# Mutating a minibinder against malonyl-CoA O-methyltransferase BioC

The target is malonyl-CoA O-methyltransferase BioC from Actinomycetota.

Target sequence: MAYEHPLAYVLGVEGAALLRAFAGEYDRAFTEARIEEVRRLLDDPVLAAGVSVEHVDSVAGYGVWSQRYDDPGNPAFEYDAGIVRAVAASAARGIALDAACGTGRVAAVLAEHGHRVIGVDSSPDMLAVARKRLAETEFRLGEVTGLPVETDTVDIVTCSLALTHLPELGTVFGEFARVLRPGGQLVIADVHPELVARAYIPTVRLPDGAPARVRSYRHRTGDYLRAALAAGFTARRCEEPRPPRVAADATPTAEPGPWDAWPWSLTGLVPEAARAADTDVPAMLLWHFELTGP

Starting binder: MKRFTPEERAEMRQILEDMFRILSQYAGDMDFEERVEGFELFERAYNLFPASDDPDDAEEHIRELFEAVRRLQAILEEVMREAAS

The two are predicted to dock like this:
């Protein structure tokens, strides 16, 4: 059971900003303003109460997933399209697996490039939506740690926004290597480990309405690389795209917002600190691997 | 059975959740045919579960749900037995 506290979060943001100032990125006036802001935050009654939050595996959120399957405002969905399109366009037309395909967003990109697509996801609700989106695409219920796809049958694997929910990466990279033909291409896109470390972790509501988060793991960039190398992949591309910059003169919000918006809404309480704390912090970790061994 | 009571419905939901946890845990230990059949049976049961509340079709959907669950249980028992050996 985690305890999420809005004051504690914004003090963390202020601390990260002050470390940037200590490194010489900001002047004395900035530092003194941050310290004064901390003094005000400590006594703000709006920030006085936290929320106890359960971390759950993705299956435990049975009915919750159906209401959030197509969130077009999810900014993570905008980062992976370029690398997926580049790999899909450069490969000869073949069979593509979208592993943990959700509602079929990436599967649709692969199909647009002429590949025969198989989608796999562990959520029946996600697949119901995906089948409506892509009536001619084959979708199978399954886990990425034991794919319902035969050995040596596909040319491209994509896996977007899924691996942060696995406790280790070796098994899933082994499965990707197993299903890919020699010389096959693997594209991975995940929330960046620096954002996972900042509690940018999906929210859900349990059937009784209780707040929960989908259990997430901070896989560092090296953890991905080691798992890929062990499974016989060569890294061809690694990208860490950054979000658009926040305006320097943003007006602080007055309240933390509903828990469902945490921690995204909490940085609005301290926009100057957040802008400094988030400088050069990537949003996503993107990989292109090629299966070059065994 | 004509309809689930609220208690029976909660119990079936827990059974389905537990079965999927086992499927997910053992997915890497299953052979290809077990993976395909096991996940297809679970998806069938999952889709029948909300349909079991339809007042026009509840009894038929509950019967089909129990059949899918029984077949899935047999697969899971075999998979777990093989993994233990």
């Amino acid at each position: 059971m985690a305890y999420e506290h809005p004051l504690a979060y914004v003090l963390g943001v202020e601390g990260a900003a002050l470390l940037r100032a200590f490194a010489g990125e900001y002047d004395r006036a900035f530092t003194e303003a941050r310290i004064e802001e901390v003094r005000r935050l400590l006594d703000d009654p709006v920030l006085a109460a936290g929320v106890s939050v359960e971390h759950v595996d993705s299956v435990a959120g049975y009915g919750v997933w159906s209401q959030r399957y197509d969130d077009p405002g999810n900014p993570a969905f905008e980062y992976d399209a370029g690398i997926v399109r580049a790999v899909a366009a450069s490969a000869a037309r073949g069979i593509a697996l979208d592993a943990a395909c959700g509602t079929g967003r990436v599967a649709a990109v692969l199909a647009e490039h002429g590949h025969r697509v198989i989608g796999v996801d562990s959520s029946p609700d996600m697949l119901a939506v995906a089948r409506k989106r892509l009536a001619e695409t084959e979708f199978r219920l399954g886990e990425v740690t034991g794919l319902p796809v035969e050995t040596d049958t596909v040319d491209i694997v994509t896996c977007s926004l899924a691996l942060t929910h696995l406790p280790e990466l070796g098994t899933v990279f082994g499965e990707f290597a197993r299903v890919l033909r020699p010389g096959g291409q693997l594209v991975i896109a995940d929330v960046h480990p620096e954002l996972v470390a900042r509690a940018y972790i999906p929210t859900v509501r349990l059937p009784d309405g209780a707040p929960a988060r989908v259990r997430s793991y901070r896989h560092r960039t090296g953890d991905y690389l080691r798992a890929a190398l062990a499974a016989g992949f060569t890294a061809r591309r690694c990208e860490e795209p950054r979000p658009p910059r926040v305006a320097a003169d943003a007006t602080p919000t007055a309240e933390p917002g509903p828990w469902d918006a945490w921690p995204w809404s909490l940085t609005g309480l301290v926009p100057e600190a957040a802008r400094a704390a988030d400088t050069d912090v990537p949003a996503m970790l993107l990989w292109h691997f090629e299966l070059t061994g065994p | 059975m004509k309809r689930f009571t609220p208690e029976e419905r909660a119990e079936m939901r827990q059974i389905l959740e537990d079965m999927f946890r086992i499927l997910s845990q053992y997915a890497g230990d299953m052979d290809f045919e077990e993976r395909v059949e096991g996940f297809e049976l679970f998806e069938r049961a999952y889709n029948l579960f909300p349909a079991s509340d339809d007042p026009d079709d509840a009894e038929e959907h509950i019967r089909e749900l129990f059949e899918a669950v029984r077949r899935l249980q047999a697969i899971l028992e075999e998979v777990m037995r093989e993994a233990a050996s």

All structures and binding changes here are computed predictions for each variant, and none is measured.

## Helix 3 and the first half of helix 2

The first mutant changes E to P at position 60 of the binder. With this mutation in place, the binder is predicted to bind about as before. Position 60 lies in helix 3, and neither residue makes steady contact with the target. Proline can disturb a helix, but any such effect does not register here. The starting design remains the parent sequence.

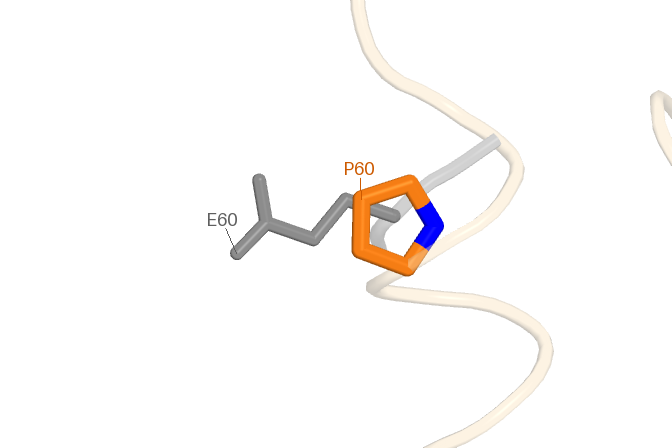
E to P at position 60, with no target residue near enough to draw; close-ups show the old side chain in gray, the new one in orange and target residues in blue. Throughout, dashed lines are the polar contacts of just the one model drawn; the text goes by what most predictions agree on, which may be fewer bonds.

The next mutant changes F to R at position 39, in helix 2. Compared with the parent sequence, its predicted binding is far weaker. F39 rests against target L141, G142 and E143, whereas the arginine mutant cannot be placed reliably on the target. A positive charge might seem a good partner for target E143, but this spot probably needs a nonpolar ring to cover the leucine and the exposed backbone at the glycine. F39 stays.

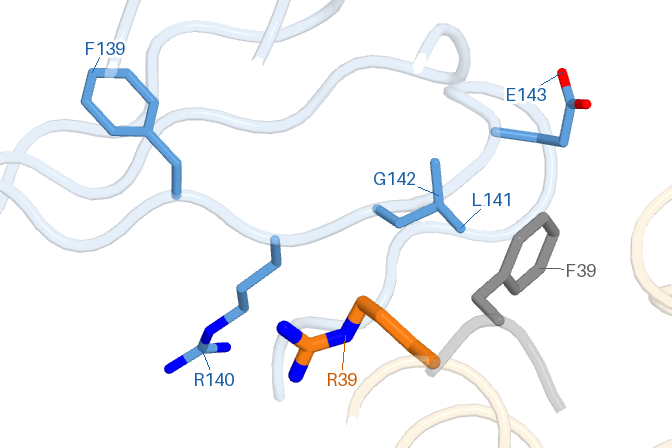
F to R at position 39, beside target F139, R140, L141, G142 and E143.

Changing F to N at position 39 also seems to hurt predicted binding badly, and again no dependable binding arrangement emerges. Asparagine is small and neutral, so arginine's length and charge are unlikely to be the whole problem. Both mutants replace a broad hydrophobic surface with a polar group, the likelier shared cause. The parent sequence is unchanged.

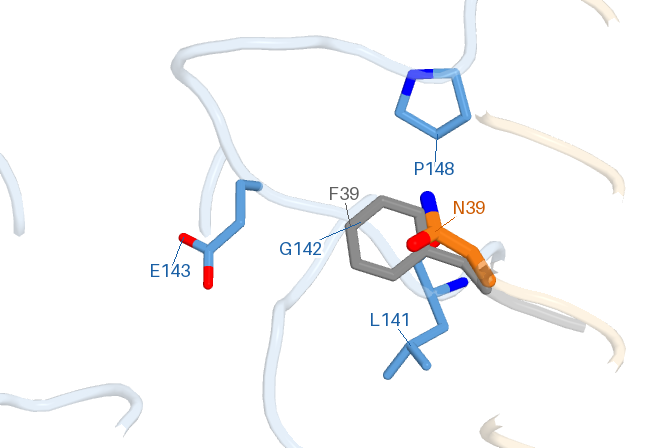
F to N at position 39, beside target L141, G142, E143 and P148.

With R to S at position 35, also in helix 2, the binder is expected to hold the target more loosely. R35 lies against target G146, hydrogen bonds to the backbone of target L147 and forms a salt bridge with target E175, although the like-charged target R178 is close. Serine finds a hydrogen bond to the backbone of target G146 and touches target P148, but is too short to reach the glutamate. Farther along, binder Y46 loses its packing against target D125. Arginine's reach and charge appear to outweigh any repulsion, and R35 is retained.

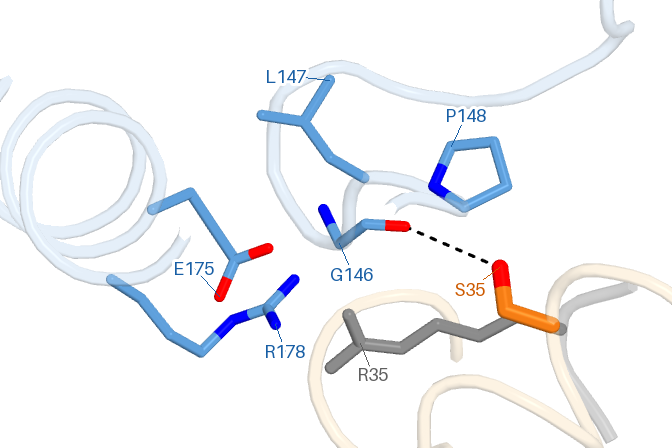
R to S at position 35, with target G146, L147, P148, E175 and R178.

## Helix 2 near target D125

The mutant with Y to I at position 46 falls far below the parent sequence in predicted binding. Y46 packs against target P124 and D125 and hydrogen bonds to the aspartate. With isoleucine, the binder's placement becomes uncertain. Isoleucine has neither a flat ring nor a hydroxyl, and this mutant cannot tell us which loss matters more. Y46 stays.

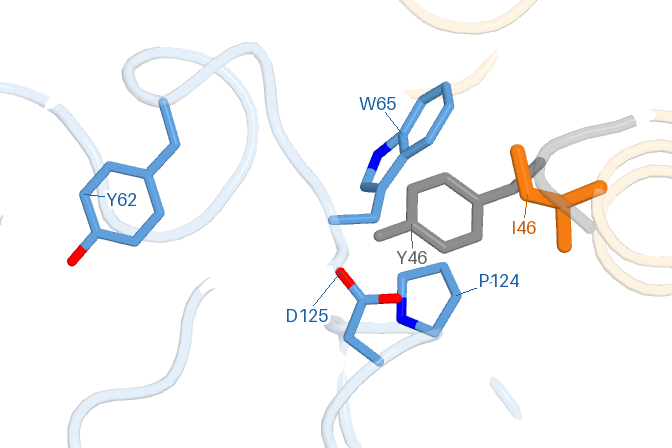
Y to I at position 46, with target Y62, W65, P124 and D125.

Changing P to K at position 50 seems to help, improving predicted binding. P50 has no lasting contact with the target, while K50 forms a salt bridge with target D125. Sitting a helical turn beyond Y46, the lysine gives that aspartate an oppositely charged partner, which plausibly explains the gain. Removing proline may also steady this part of helix 2. The mutant becomes the parent sequence.

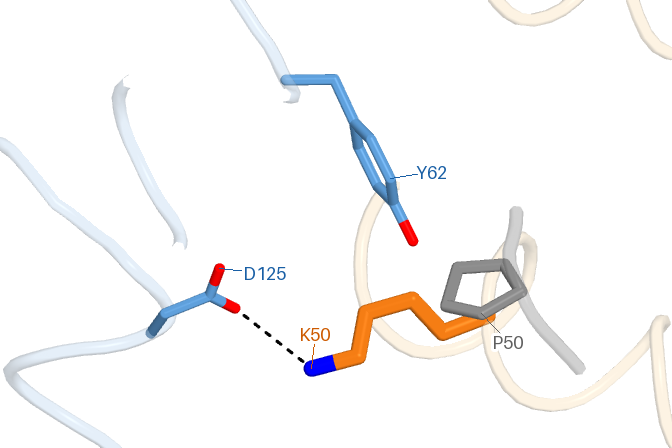
P to K at position 50, with target Y62 and D125.

The next mutant combines A to L at position 27, E to N at position 43, Y to F at position 46 and K to R at position 50. Once these are introduced, the binder is predicted to bind far more loosely, with no trustworthy placement on the target. In the parent sequence, A27 touches target E143, E43 forms a salt bridge with target R131 and packs against target L141, and Y46 and K50 both engage target D125. Asparagine removes the charge at 43, phenylalanine removes the hydroxyl at 46, and leucine may crowd position 27. No single mutation can be blamed, and none is kept.

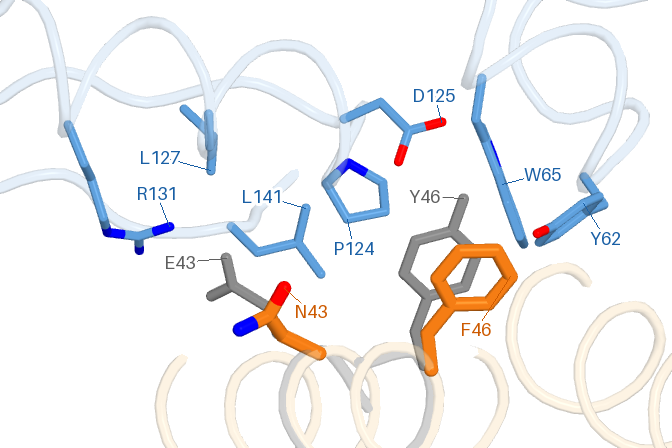
Y to F at position 46 and E to N at position 43, overlaid on the parent's pose, with target residues including P124, D125, R131 and L141.

## Helix 1 and the neighbouring aromatic residues

Another mutant carries F to W at position 20, S to V at position 24, G to A at position 38 and D to E at position 56. Set against the parent sequence, its predicted binding is essentially indistinguishable. In helix 1, W20 keeps the contacts of F20 with target V59 and S122 and also reaches target L141. V24 still packs against target E143, but lacks serine's hydrogen bond to it and no longer touches target V59. Positions 38 and 56 make no steady contact before or after.

Elsewhere, binder E17 gains packing with target Y62 and binder F42 with target L141, while binder A27 and F39 lose touch with target E143. The gains and losses may cancel, or each may be minor. The parent sequence stands.

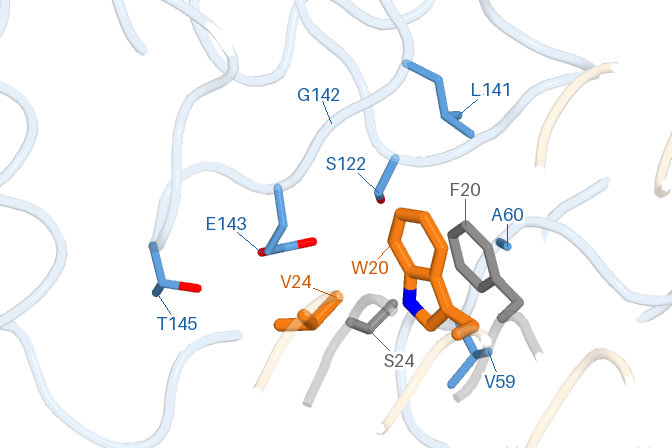
F to W at position 20 and S to V at position 24, with target residues including V59, S122, L141 and E143.

Together, S to T at position 24, F to L at position 32, Y to F at position 46 and K to R at position 50 seem to hurt predicted binding severely. Much is preserved: L32 covers target P148, V149 and E150 as F32 does, and R50 keeps the salt bridge with target D125. However, T24 loses the hydrogen bond to target E143 and the contact with target V59. F46 loses the hydrogen bond to target D125 and trades target W65 for Y62. Binder F42 also leaves target W65, and binder F39 leaves target E143.

The previous mutant gives up the bond at position 24 at no net cost, so the missing tyrosine hydroxyl is a reasonable suspect. It is never tested alone, though: both mutants with F46 also carry R50, among other mutations. All four are dropped.

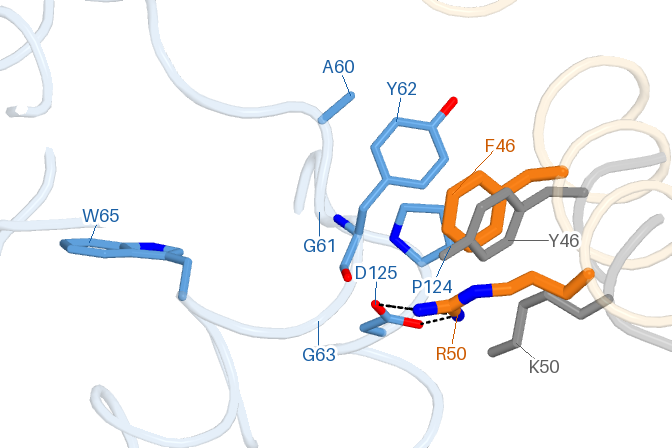
Y to F at position 46 and K to R at position 50, with target residues including Y62, W65, P124 and D125.

With E to S at position 17, in helix 1, the modelled binder holds the target less tightly. E17 only grazes target G61 and Y62, and serine makes no steady contact at all. So faint a contact does not fully explain the drop, though serine may offer this target loop too little carbon surface. The mutation is not carried forward.

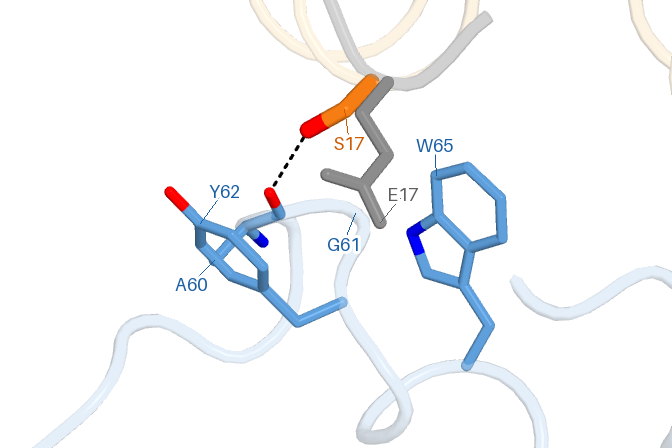
E to S at position 17, with target A60, G61, Y62 and W65.

The mutant with F to L at position 42, in helix 2, proves far inferior to the parent sequence in predicted binding. F42 packs against target W65. Leucine contacts target L141 instead, and binder A27 loses its contact with target E143. Hydrophobicity alone appears insufficient here, probably because the tryptophan is better met by another aromatic ring. F42 stays.

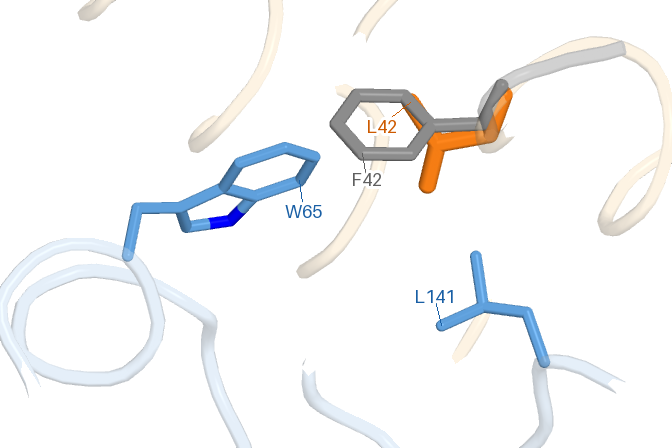
F to L at position 42, with target W65 and L141.

## The rim and centre of the interface

Combining Q to E at position 14, E to V at position 17, G to R at position 28 and F to M at position 32 seems to help, giving stronger predicted binding. V17 packs against target G61, Y62 and W65, suggesting that this loop welcomes a nonpolar side chain. Where G28 only brushes target T145 and G146, R28 lies along both and reaches target T171, with packing but no salt bridge. M32 covers the same target P148, V149 and E150 as phenylalanine, and position 14 stays out of contact.

Binder F20 also gains contact with target E143 and binder F42 with target L141, while binder A27 loses target E143. The added packing at 17 and 28 is a plausible source of the gain, but no mutation is isolated. All four enter the parent sequence.

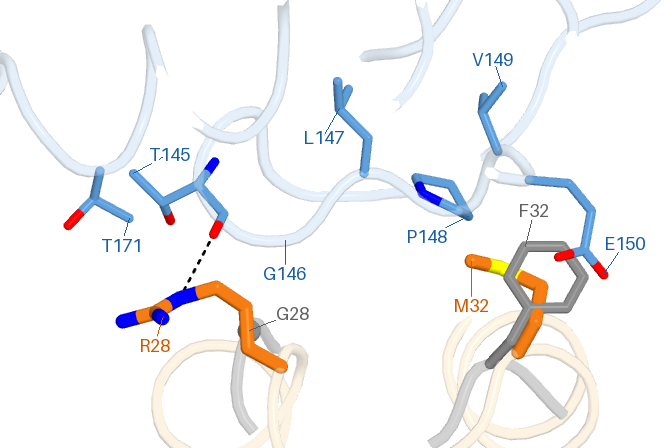
F to M at position 32 and G to R at position 28, with target T145 through E150 and T171.

The next mutant has R to K at position 21, R to E at position 28, E to D at position 43 and Y to A at position 46. With these adopted, the binder is expected to bind far more loosely, and its position on the target is unresolved. In the parent sequence, R21 hydrogen bonds to the backbone of target G61 and E43 pairs with target R131, and shorter side chains may miss those partners. E28 reverses a charge in the vicinity of target E175. A46 removes the ring that packs against target W65, P124 and D125, along with its hydroxyl. The isoleucine mutant makes position 46 a likely contributor, but the others may add to the loss. None is kept.

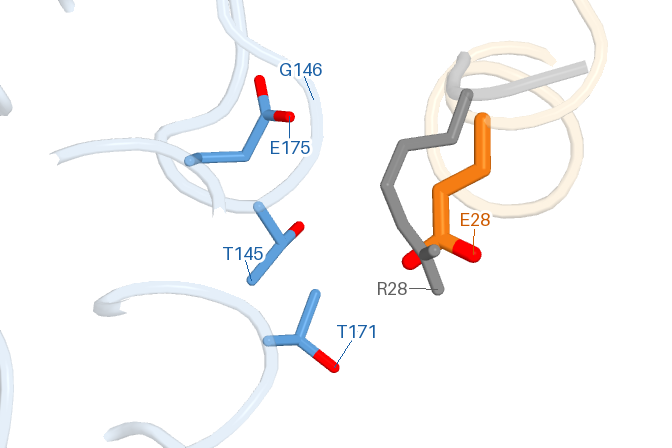
R to E at position 28, overlaid on the parent's pose, with target T145, G146, T171 and E175.

A further mutant combines F to N at position 20, V to M at position 36, F to K at position 39 and F to Y at position 42. Against the parent sequence, its predicted binding is much poorer, and no convincing complex emerges. F20, F39 and F42 normally gather around target L141, with F20 and F42 also meeting target W65, while V36 rests on target P148. The mutant puts polar groups into this aromatic cluster and a longer side chain at 36. Lysine at 39 could be enough, given the arginine and asparagine results, but the effects cannot be separated. The parent sequence is retained.

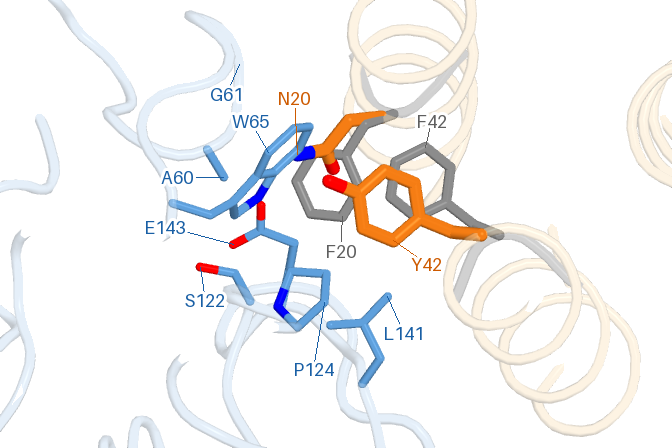
F to N at position 20 and F to Y at position 42, overlaid on the parent's pose, with target residues including W65, S122, L141 and E143.

## What the target wants from a binder

The best design overall carries Q to E at position 14, E to V at position 17, G to R at position 28, F to M at position 32 and P to K at position 50. It is predicted to bind far better than the starting design, with a confidently modelled interface.

Final binder: MKRFTPEERAEMREILVDMFRILSQYARDMDMEERVEGFELFERAYNLFKASDDPDDAEEHIRELFEAVRRLQAILEEVMREAAS

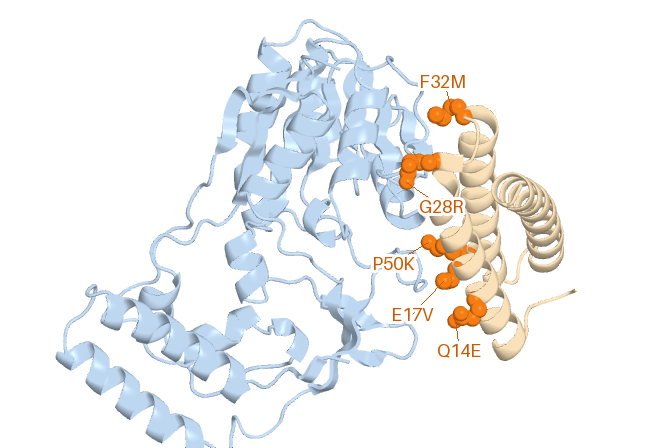
The final complex, with the target in pale blue, the binder in pale orange and side chains that differ from the start as orange spheres.

The predictions favor an aromatic centre over target W65 and L141, supplied by binder positions 20, 39 and 42. Phenylalanine at 39 and 42 has the firmest support, and tryptophan at 20 is tolerated in one combination. Around that centre, they favor Y46 and K50 at target D125, and a long, positive R35 reaching target E175.

Less directly supported are a nonpolar V17 by target Y62, a long R28 along target T145 and G146, and hydrophobic residues at 32 and 36 over target P148. The best design also keeps the polar contacts of R21, S24 and E43 with target G61, E143 and R131 respectively, none of them tested alone.

The predictions argue against polar or charged residues at 39, aliphatic substitutes for the rings at 42 and 46, and shrinking 17 or 35 to serine.